User: The target is a thermonuclease family protein from the Terrabacteria group, and the binder is a 67-residue minibinder.

Target sequence: MNSFLRAGLLGLMLLLLGCGQLAPSSTVLTGQVQRIVSGQTLEVLVSGENDQRAVRLLGISSPDLKQQPWGEAAQQGLATLVTQATVLLELGNPPQDRLGRNLAYVWRDRTLINEKLVAEGLVLASDFASPYSDRLRRAEEYARLMGYGIWNPAQPLRVTPAEFRKLNPS

Starting binder sequence: MTLEELIKFLEEEKEKVFQSQEEFVAKNPGADPKFLKGVRLAYFMIILALSEVKKAAEEELKKEEKQ

This is the structural model for those sequences.
């Protein structure tokens, strides 16, 4: 092996080592989906654990289940994507909300489920600063221009999920 | 024009593009569905371009704030 090839490989290795040492780790869990609670909440049995965890999908806002027809449509859309699936949970920071739900970006294979729900017009992208905020925003713009789900002008979502919950407290 | 003003201008332009697409669709209720899908995708390409310029402006603004 000549000295040019060794020098090139060494230079590449030093660049890669320099880039990797400062990144904070995020917690990633794997589990099987047990139940779909709504368009933004599911229960997952994490590998190696005995009890299910409640998981809230980060960066999205689903219509309330009482906010018909779109609350049920969002729940069914999430179910279609992940029922009985093994998923990867990329936890947020903080990793839990005040209700004890894990906050996560949910992956099935190479599909970001949070993004897929937005792109299908089933949920809103929320204004949340994250590594995926641009992807979620673009997915919403796509769904809006395609007229999918809640963006269908014949049957639109008439009030935001947050506004609906304010007007219809439990 | 400041970066902050450009970012605001681009957001306003995106909203006008959304409105223009809605008006086009409303004015063409009998259009071929495949043609109309192509029109919607063309409007989406415009939104993508505006979003990319807005993102670049936002990144440049962050550099100025760190100086």

How does this design sit on the target?

Reply: All structures and outcomes here are predictions, with no binding measurements behind them. Two binder helices lie against a target helix that includes Asp134 through Met146. The binder's Phe18, Gln21, Lys37, Arg40, Leu41, Phe44 and Ile47 gather around a hydrophobic patch formed by target Tyr142, Leu145 and Met146.

Salt bridges link binder Lys14, Glu15, Glu52 and Lys55 to target Glu141, Arg144, Arg138 and Asp134, respectively, and binder Ser51 hydrogen-bonds to Glu141. Each candidate is compared with the parent sequence, meaning the best design so far.

User: What happens with Glu15→Gln and Tyr43→Ile in the binder?

Reply: This candidate is inferior by the score. In the parent sequence, Glu15 pairs with target Arg144 and Tyr43 grazes target Leu145. The candidate cannot be placed reliably, so its contacts are unknown. Neutral glutamine cannot form a salt bridge, which may matter, but either substitution could be responsible.

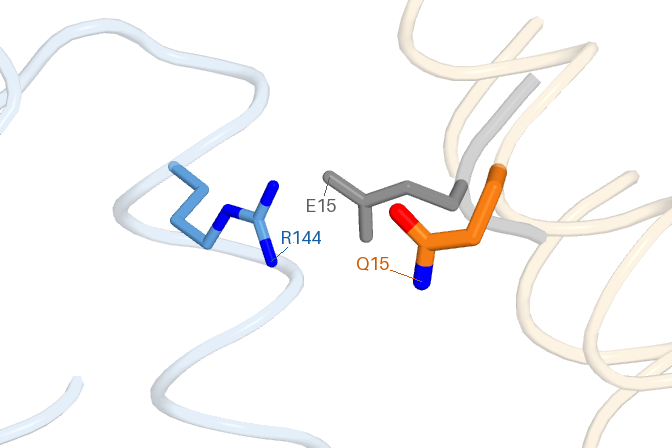
Glu15→Gln beside target Arg144, with the old side chain in gray, the new one in orange and the target in blue. Dashes in these pictures mark polar contacts in a single prediction; the text counts only contacts that most of the models share.

User: What about Phe18→Trp with Ser51→Thr?

Reply: By the score, the pair is far inferior. Phe18, on the first helix, rests against target Glu141, Arg144 and Leu145, while Ser51 reaches Glu141 from the second. Both replacements add bulk, so crowding is plausible, though there is no dependable binding pose to confirm it.

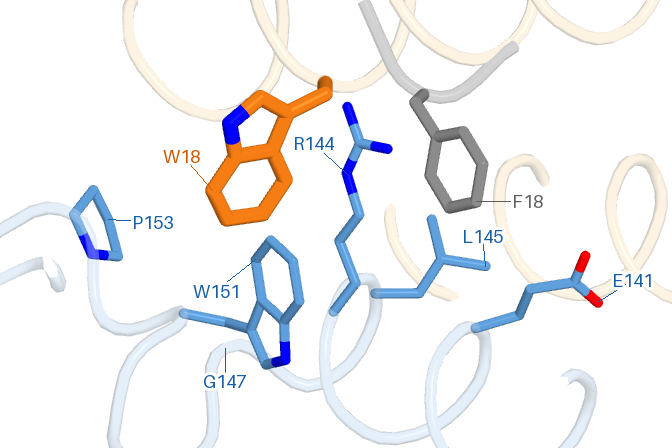
Phe18→Trp overlaid on the parent pose, among target residues including Glu141, Arg144 and Leu145.

User: And Glu11→Asp with Phe44→Leu?

Reply: The result is inferior by the score, and its placement is uncertain. Glu11 has no consistent target contact, whereas Phe44 lies against target Glu141, Tyr142 and Leu145. Leucine stays hydrophobic but lacks the broad aromatic face, so it may cover that patch less well. Its effect cannot be separated from that of Asp11.

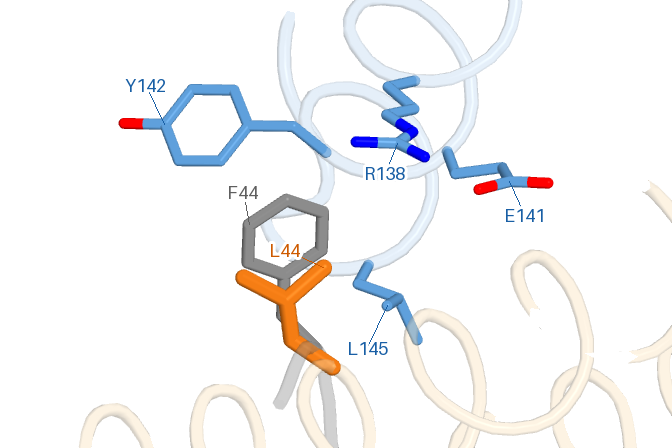
Phe44→Leu with target Arg138, Glu141, Tyr142 and Leu145.

User: How does Phe44→Tyr fare alone?

Reply: It is far inferior by the score, and no trustworthy complex emerges. Tyrosine keeps the ring that meets target Tyr142 and Leu145 and adds only a hydroxyl. That group may lack room, or may be buried without a hydrogen-bond partner.

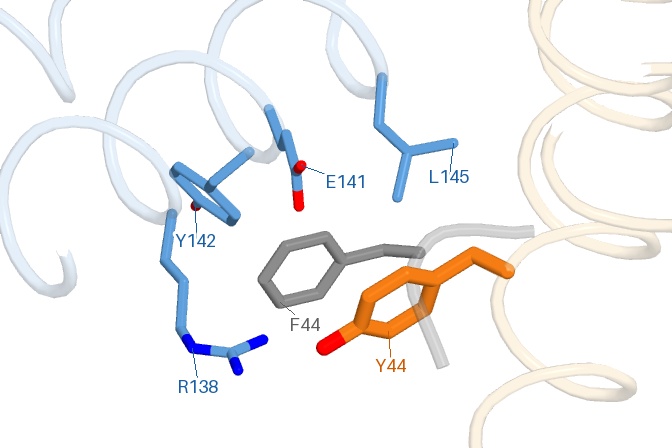
Phe44→Tyr beside target Arg138, Glu141, Tyr142 and Leu145.

User: What does Ser51→Thr do by itself?

Reply: It makes the design far inferior by the score, even without Trp18. Threonine has a hydroxyl that could in principle keep serine's hydrogen bond to target Glu141, yet the binder has no reliable pose. The extra methyl group may not fit.

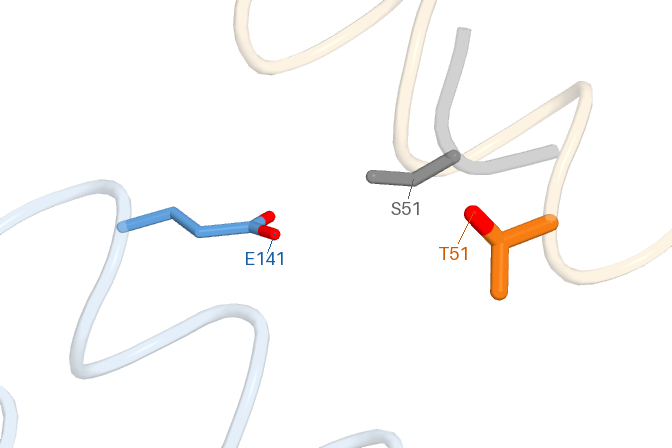
Ser51→Thr overlaid on the parent pose near target Glu141.

User: What about Tyr43→Val together with Ile47→Trp?

Reply: That combination is inferior by the score, by a wide margin. Tyr43 only brushes target Leu145, but Ile47 sits against both Glu141 and Leu145, where a large indole could hold the helices apart. With two substitutions and an uncertain pose, that remains an inference.

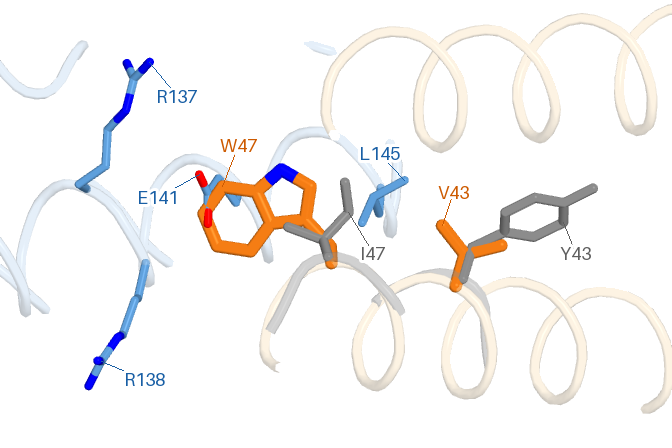
Ile47→Trp and Tyr43→Val overlaid on the parent pose, with target Arg137, Arg138, Glu141 and Leu145.

User: And Lys37→Gly with Glu52→Asp?

Reply: The score puts this candidate down as far inferior, and its position on the target is unresolved. Lys37 normally leans on target Met146, and Glu52 pairs with target Arg138. Glycine removes a side chain and tends to loosen helices, while aspartate keeps the charge with less reach. Either could contribute.

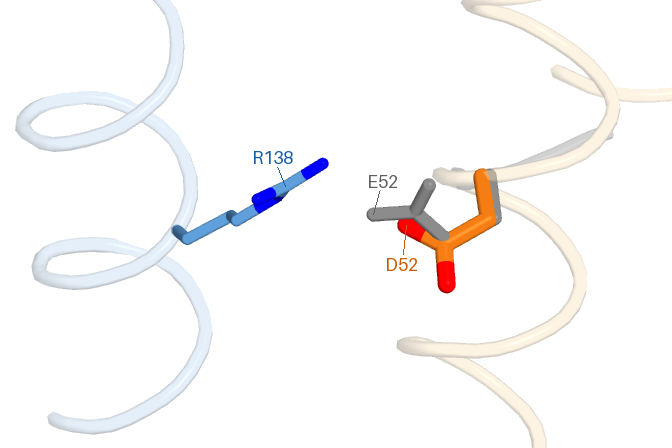
Glu52→Asp overlaid on the parent pose beside target Arg138.

User: How do Lys14→Arg and Lys55→Arg compare?

Reply: Together they are inferior by the score. Arg14 retains the salt bridge to target Glu141. Arg55 only skims target Asp134, losing lysine's packing and salt bridge there, although a close like-charge approach to target Arg138 also disappears. The lost bridge may explain the decline: keeping a charge does not guarantee keeping its partner.

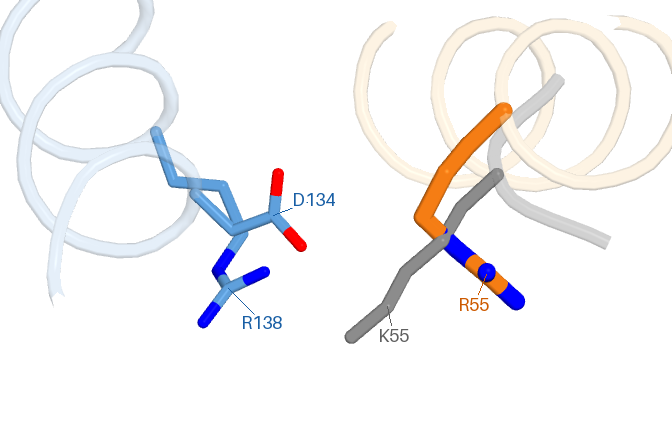
Lys55→Arg with target Asp134 and Arg138.

User: What happens with Ile47→Leu?

Reply: This candidate is superior by the score and becomes the parent sequence. Leucine meets target Glu141 and Leu145 just as isoleucine does, so the contacts do not explain the gain. Isoleucine branches right next to the backbone, and moving that branch outward may suit the helix or the local fit.

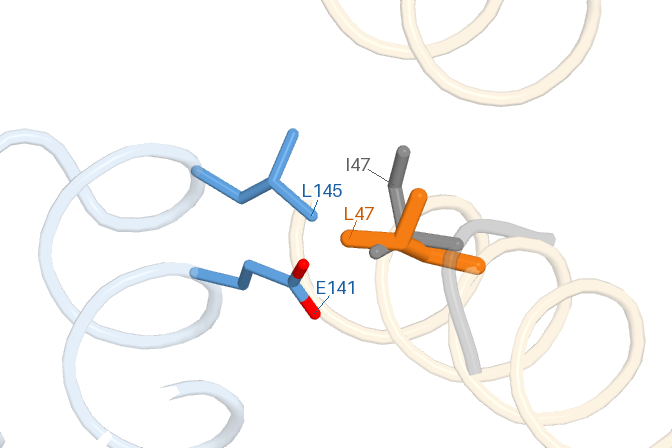
Ile47→Leu against target Glu141 and Leu145.

User: With Leu47 carried forward, what about Glu22→Asp?

Reply: It is inferior by the score. Neither residue makes a lasting target contact from this spot on the first helix, so the interface offers no explanation. Aspartate's weaker tendency to form helices is one possible cause.

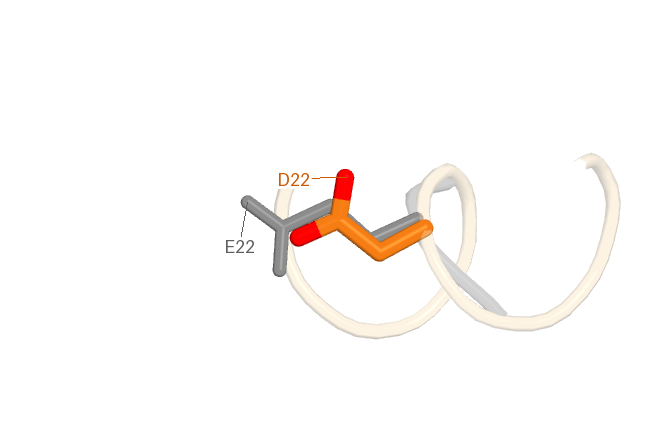
Glu22→Asp with the parent binder overlaid on the new pose and no target residue near enough to draw.

User: What does Ser51→Thr do in this parent sequence?

Reply: The outcome is again far inferior by the score, with no dependable pose. Here Ser51 makes only light contact with target Arg138 and Glu141, without the earlier hydrogen bond. This suggests that serine matters more for its small size than for that bond.

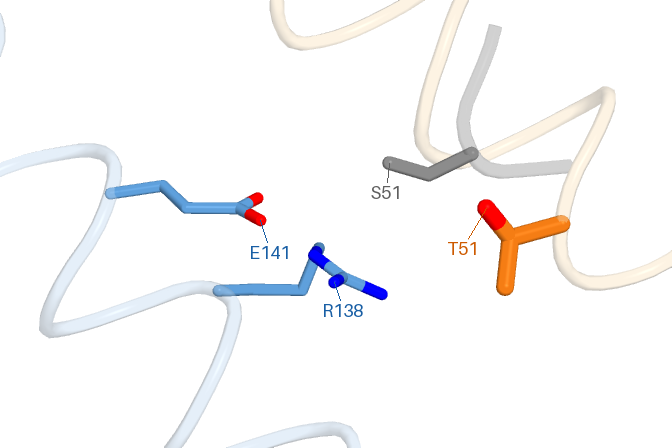
Ser51→Thr overlaid on the parent pose near target Arg138 and Glu141.

User: And Gln21→Asn with Leu47→Asn?

Reply: By the score this pair is superior, so both substitutions enter the parent sequence. Asn21 keeps glutamine's contact with target Leu145 and its hydrogen bond to that residue's backbone. Asn47 still touches Leu145 but trades leucine's packing against target Glu141 for a hydrogen bond, while binder Phe44 loses its own Glu141 contact. An amide donor suits a carboxylate and may account for the gain, but neither substitution is tested alone.

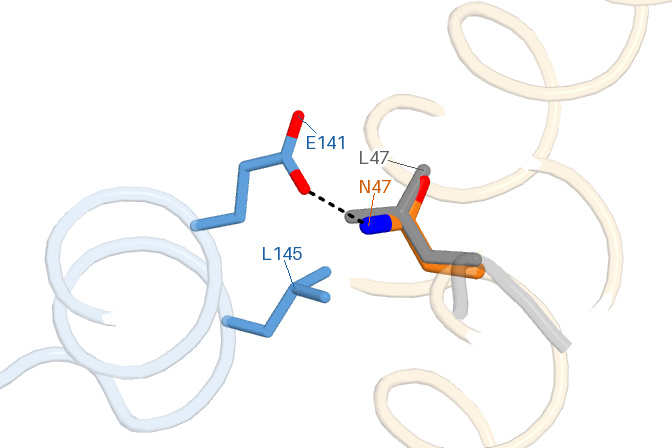
Leu47→Asn beside target Glu141 and Leu145.

User: With both asparagines in place, how does Ser51→Val fare?

Reply: It is far inferior by the score and cannot be placed with confidence. Ser51 now lightly touches target Arg137 and Glu141. Valine removes the hydroxyl and adds branched bulk. Since threonine keeps the hydroxyl and also fares poorly, bulk seems the likelier problem.

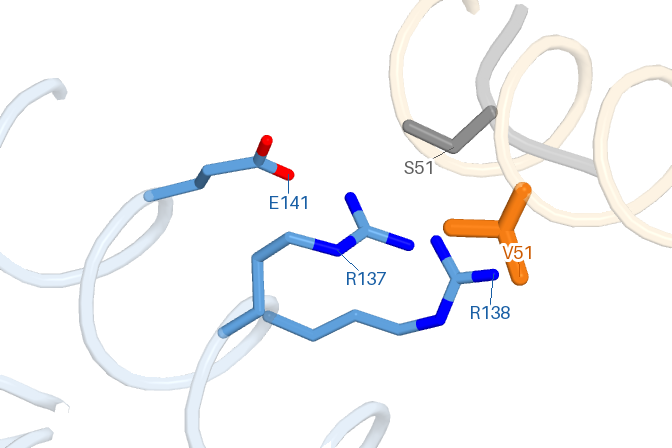
Ser51→Val overlaid on the parent pose, with target Arg137, Arg138 and Glu141.

User: And Ser51→Leu?

Reply: Leucine, too, is far inferior by the score, leaving the pose in doubt. It generally favors helices, so poor helix formation is unlikely to be the shared cause at this position. The space beside target Arg137 and Glu141 may simply be too tight.

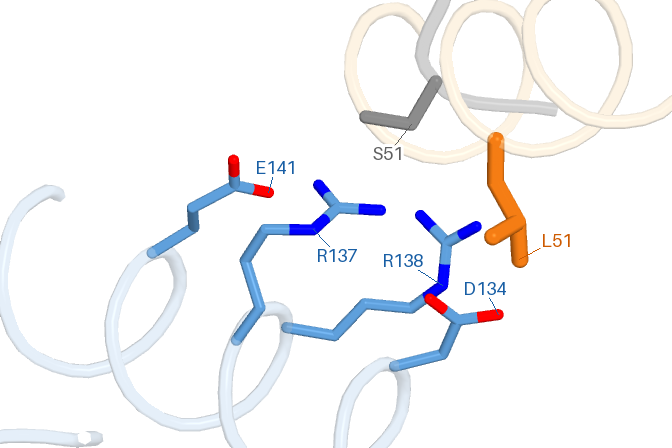
Ser51→Leu overlaid on the parent pose, with target Asp134, Arg137, Arg138 and Glu141.

User: What about Val17→Ile?

Reply: This candidate is far inferior by the score and has no reliable placement. Val17, on the first helix, only grazes target Leu145, which hardly explains so large an effect. The added carbon might disturb how the binder's helices fit together around that leucine.

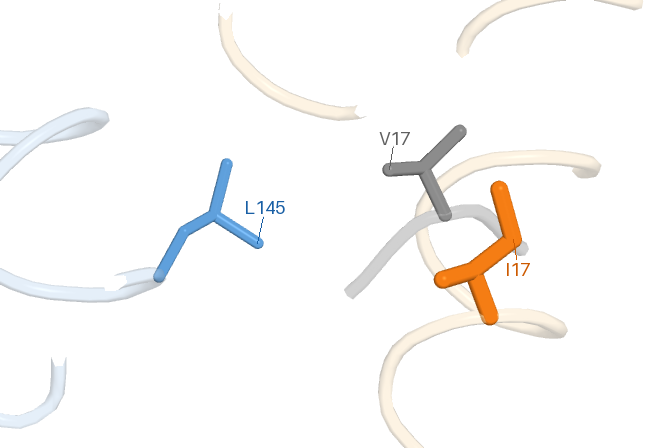
Val17→Ile overlaid on the parent pose near target Leu145.

User: What happens with Asn47→Leu and Leu61→Val?

Reply: They leave the design far inferior by the score. The pose shifts, and where Asn47 bonds to target Glu141 and touches Leu145, Leu47 holds no consistent contact. Position 61 has none before or after. Leu47 is favorable earlier, alongside Gln21 and Leu61, so the decline may reflect its pairing with Asn21, an effect of Val61 on the helix, or both.

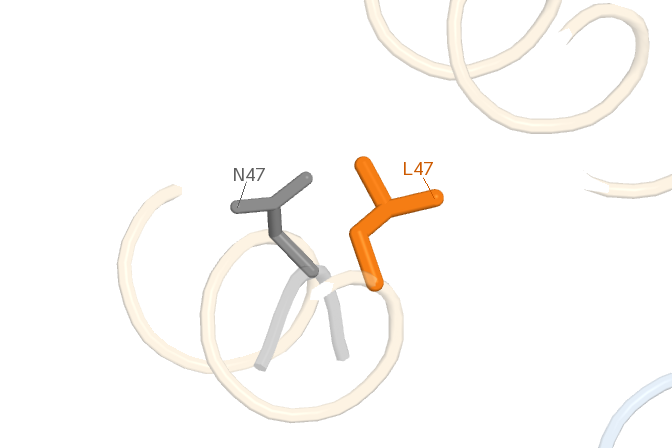
Asn47→Leu with the parent binder overlaid on the new pose and no target residue close enough to show.

User: How about Val17→Ile combined with Phe44→Tyr?

Reply: The combination is far inferior by the score, with an unresolved pose. In the parent sequence, Val17 brushes target Leu145 and Phe44 covers Tyr142 and Leu145. Each substitution is also unfavorable alone, and both may crowd the same patch.

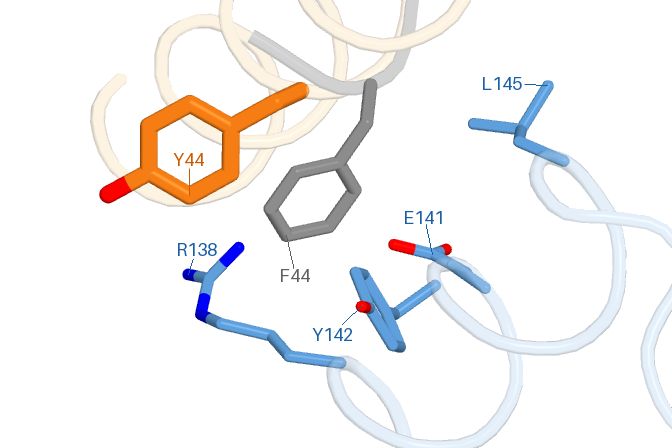
Phe44→Tyr overlaid on the parent pose, with target Arg138, Glu141, Tyr142 and Leu145.

User: And Val17→Ile with Ser51→Thr?

Reply: Judged by the score, this is far inferior, and the parent sequence stays. The light contacts of Val17 with target Leu145, and of Ser51 with target Arg137 and Glu141, give way to an uncertain pose. As the single substitutions suggest, a residue with little target contact may still have no room to grow.

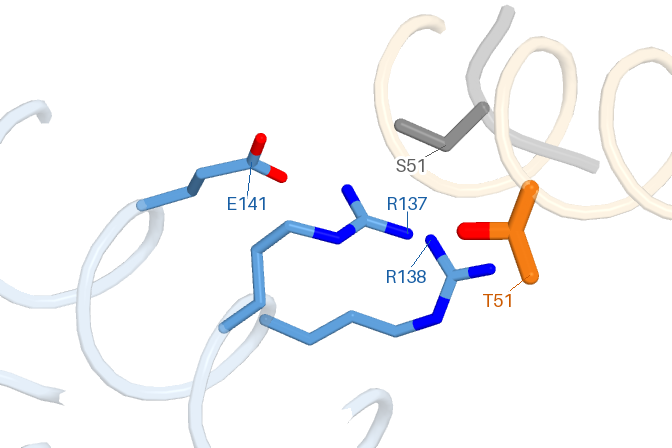
Ser51→Thr overlaid on the parent pose beside target Arg137, Arg138 and Glu141.

User: Which design is best overall?

Reply: The design carrying Gln21→Asn and Ile47→Asn, the latter reached by way of leucine. It is far superior to the start by the score, and its interface is predicted with confidence.

Final sequence: MTLEELIKFLEEEKEKVFQSNEEFVAKNPGADPKFLKGVRLAYFMINLALSEVKKAAEEELKKEEKQ

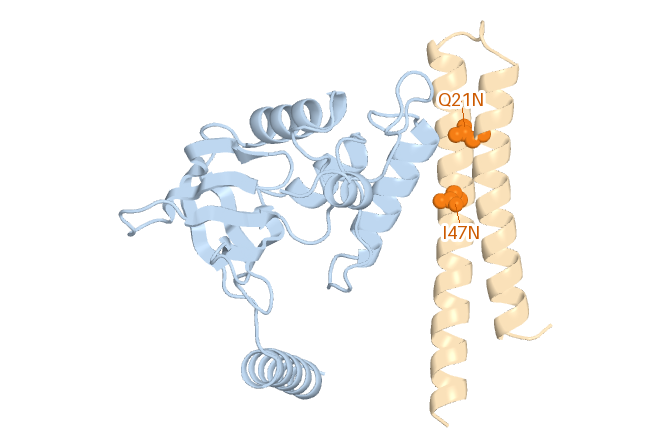
The whole final complex, with the target in pale blue, the binder in pale orange and the substituted Asn21 and Asn47 side chains as orange spheres.

User: What does this target want from a binder?

Reply: The predictions favor a closely fitted hydrophobic center with polar partners around it. Binder Phe18 and Phe44 cover target Leu145, with Phe44 also meeting Tyr142, while binder Leu41 and the long side chains of Lys37 and Arg40 lie against target Met146. Binder Asn21 and Arg40 hydrogen-bond to the backbone of Leu145.

Along the charged stretch, the favored design meets target Glu141 with Lys14 and a compact amide at position 47, target Arg138 with Leu48 and Glu52, and target Asp134 with Lys55.

The clearest things to avoid, according to the predictions, are enlarging binder Ser51, lengthening Val17 to isoleucine and adding a hydroxyl to Phe44. Aspartate at position 22 is also disfavored despite having no steady target contact. Tryptophan at 18 or 47 and changes to the salt-bridging residues look unfavorable too, though that evidence comes only from paired substitutions.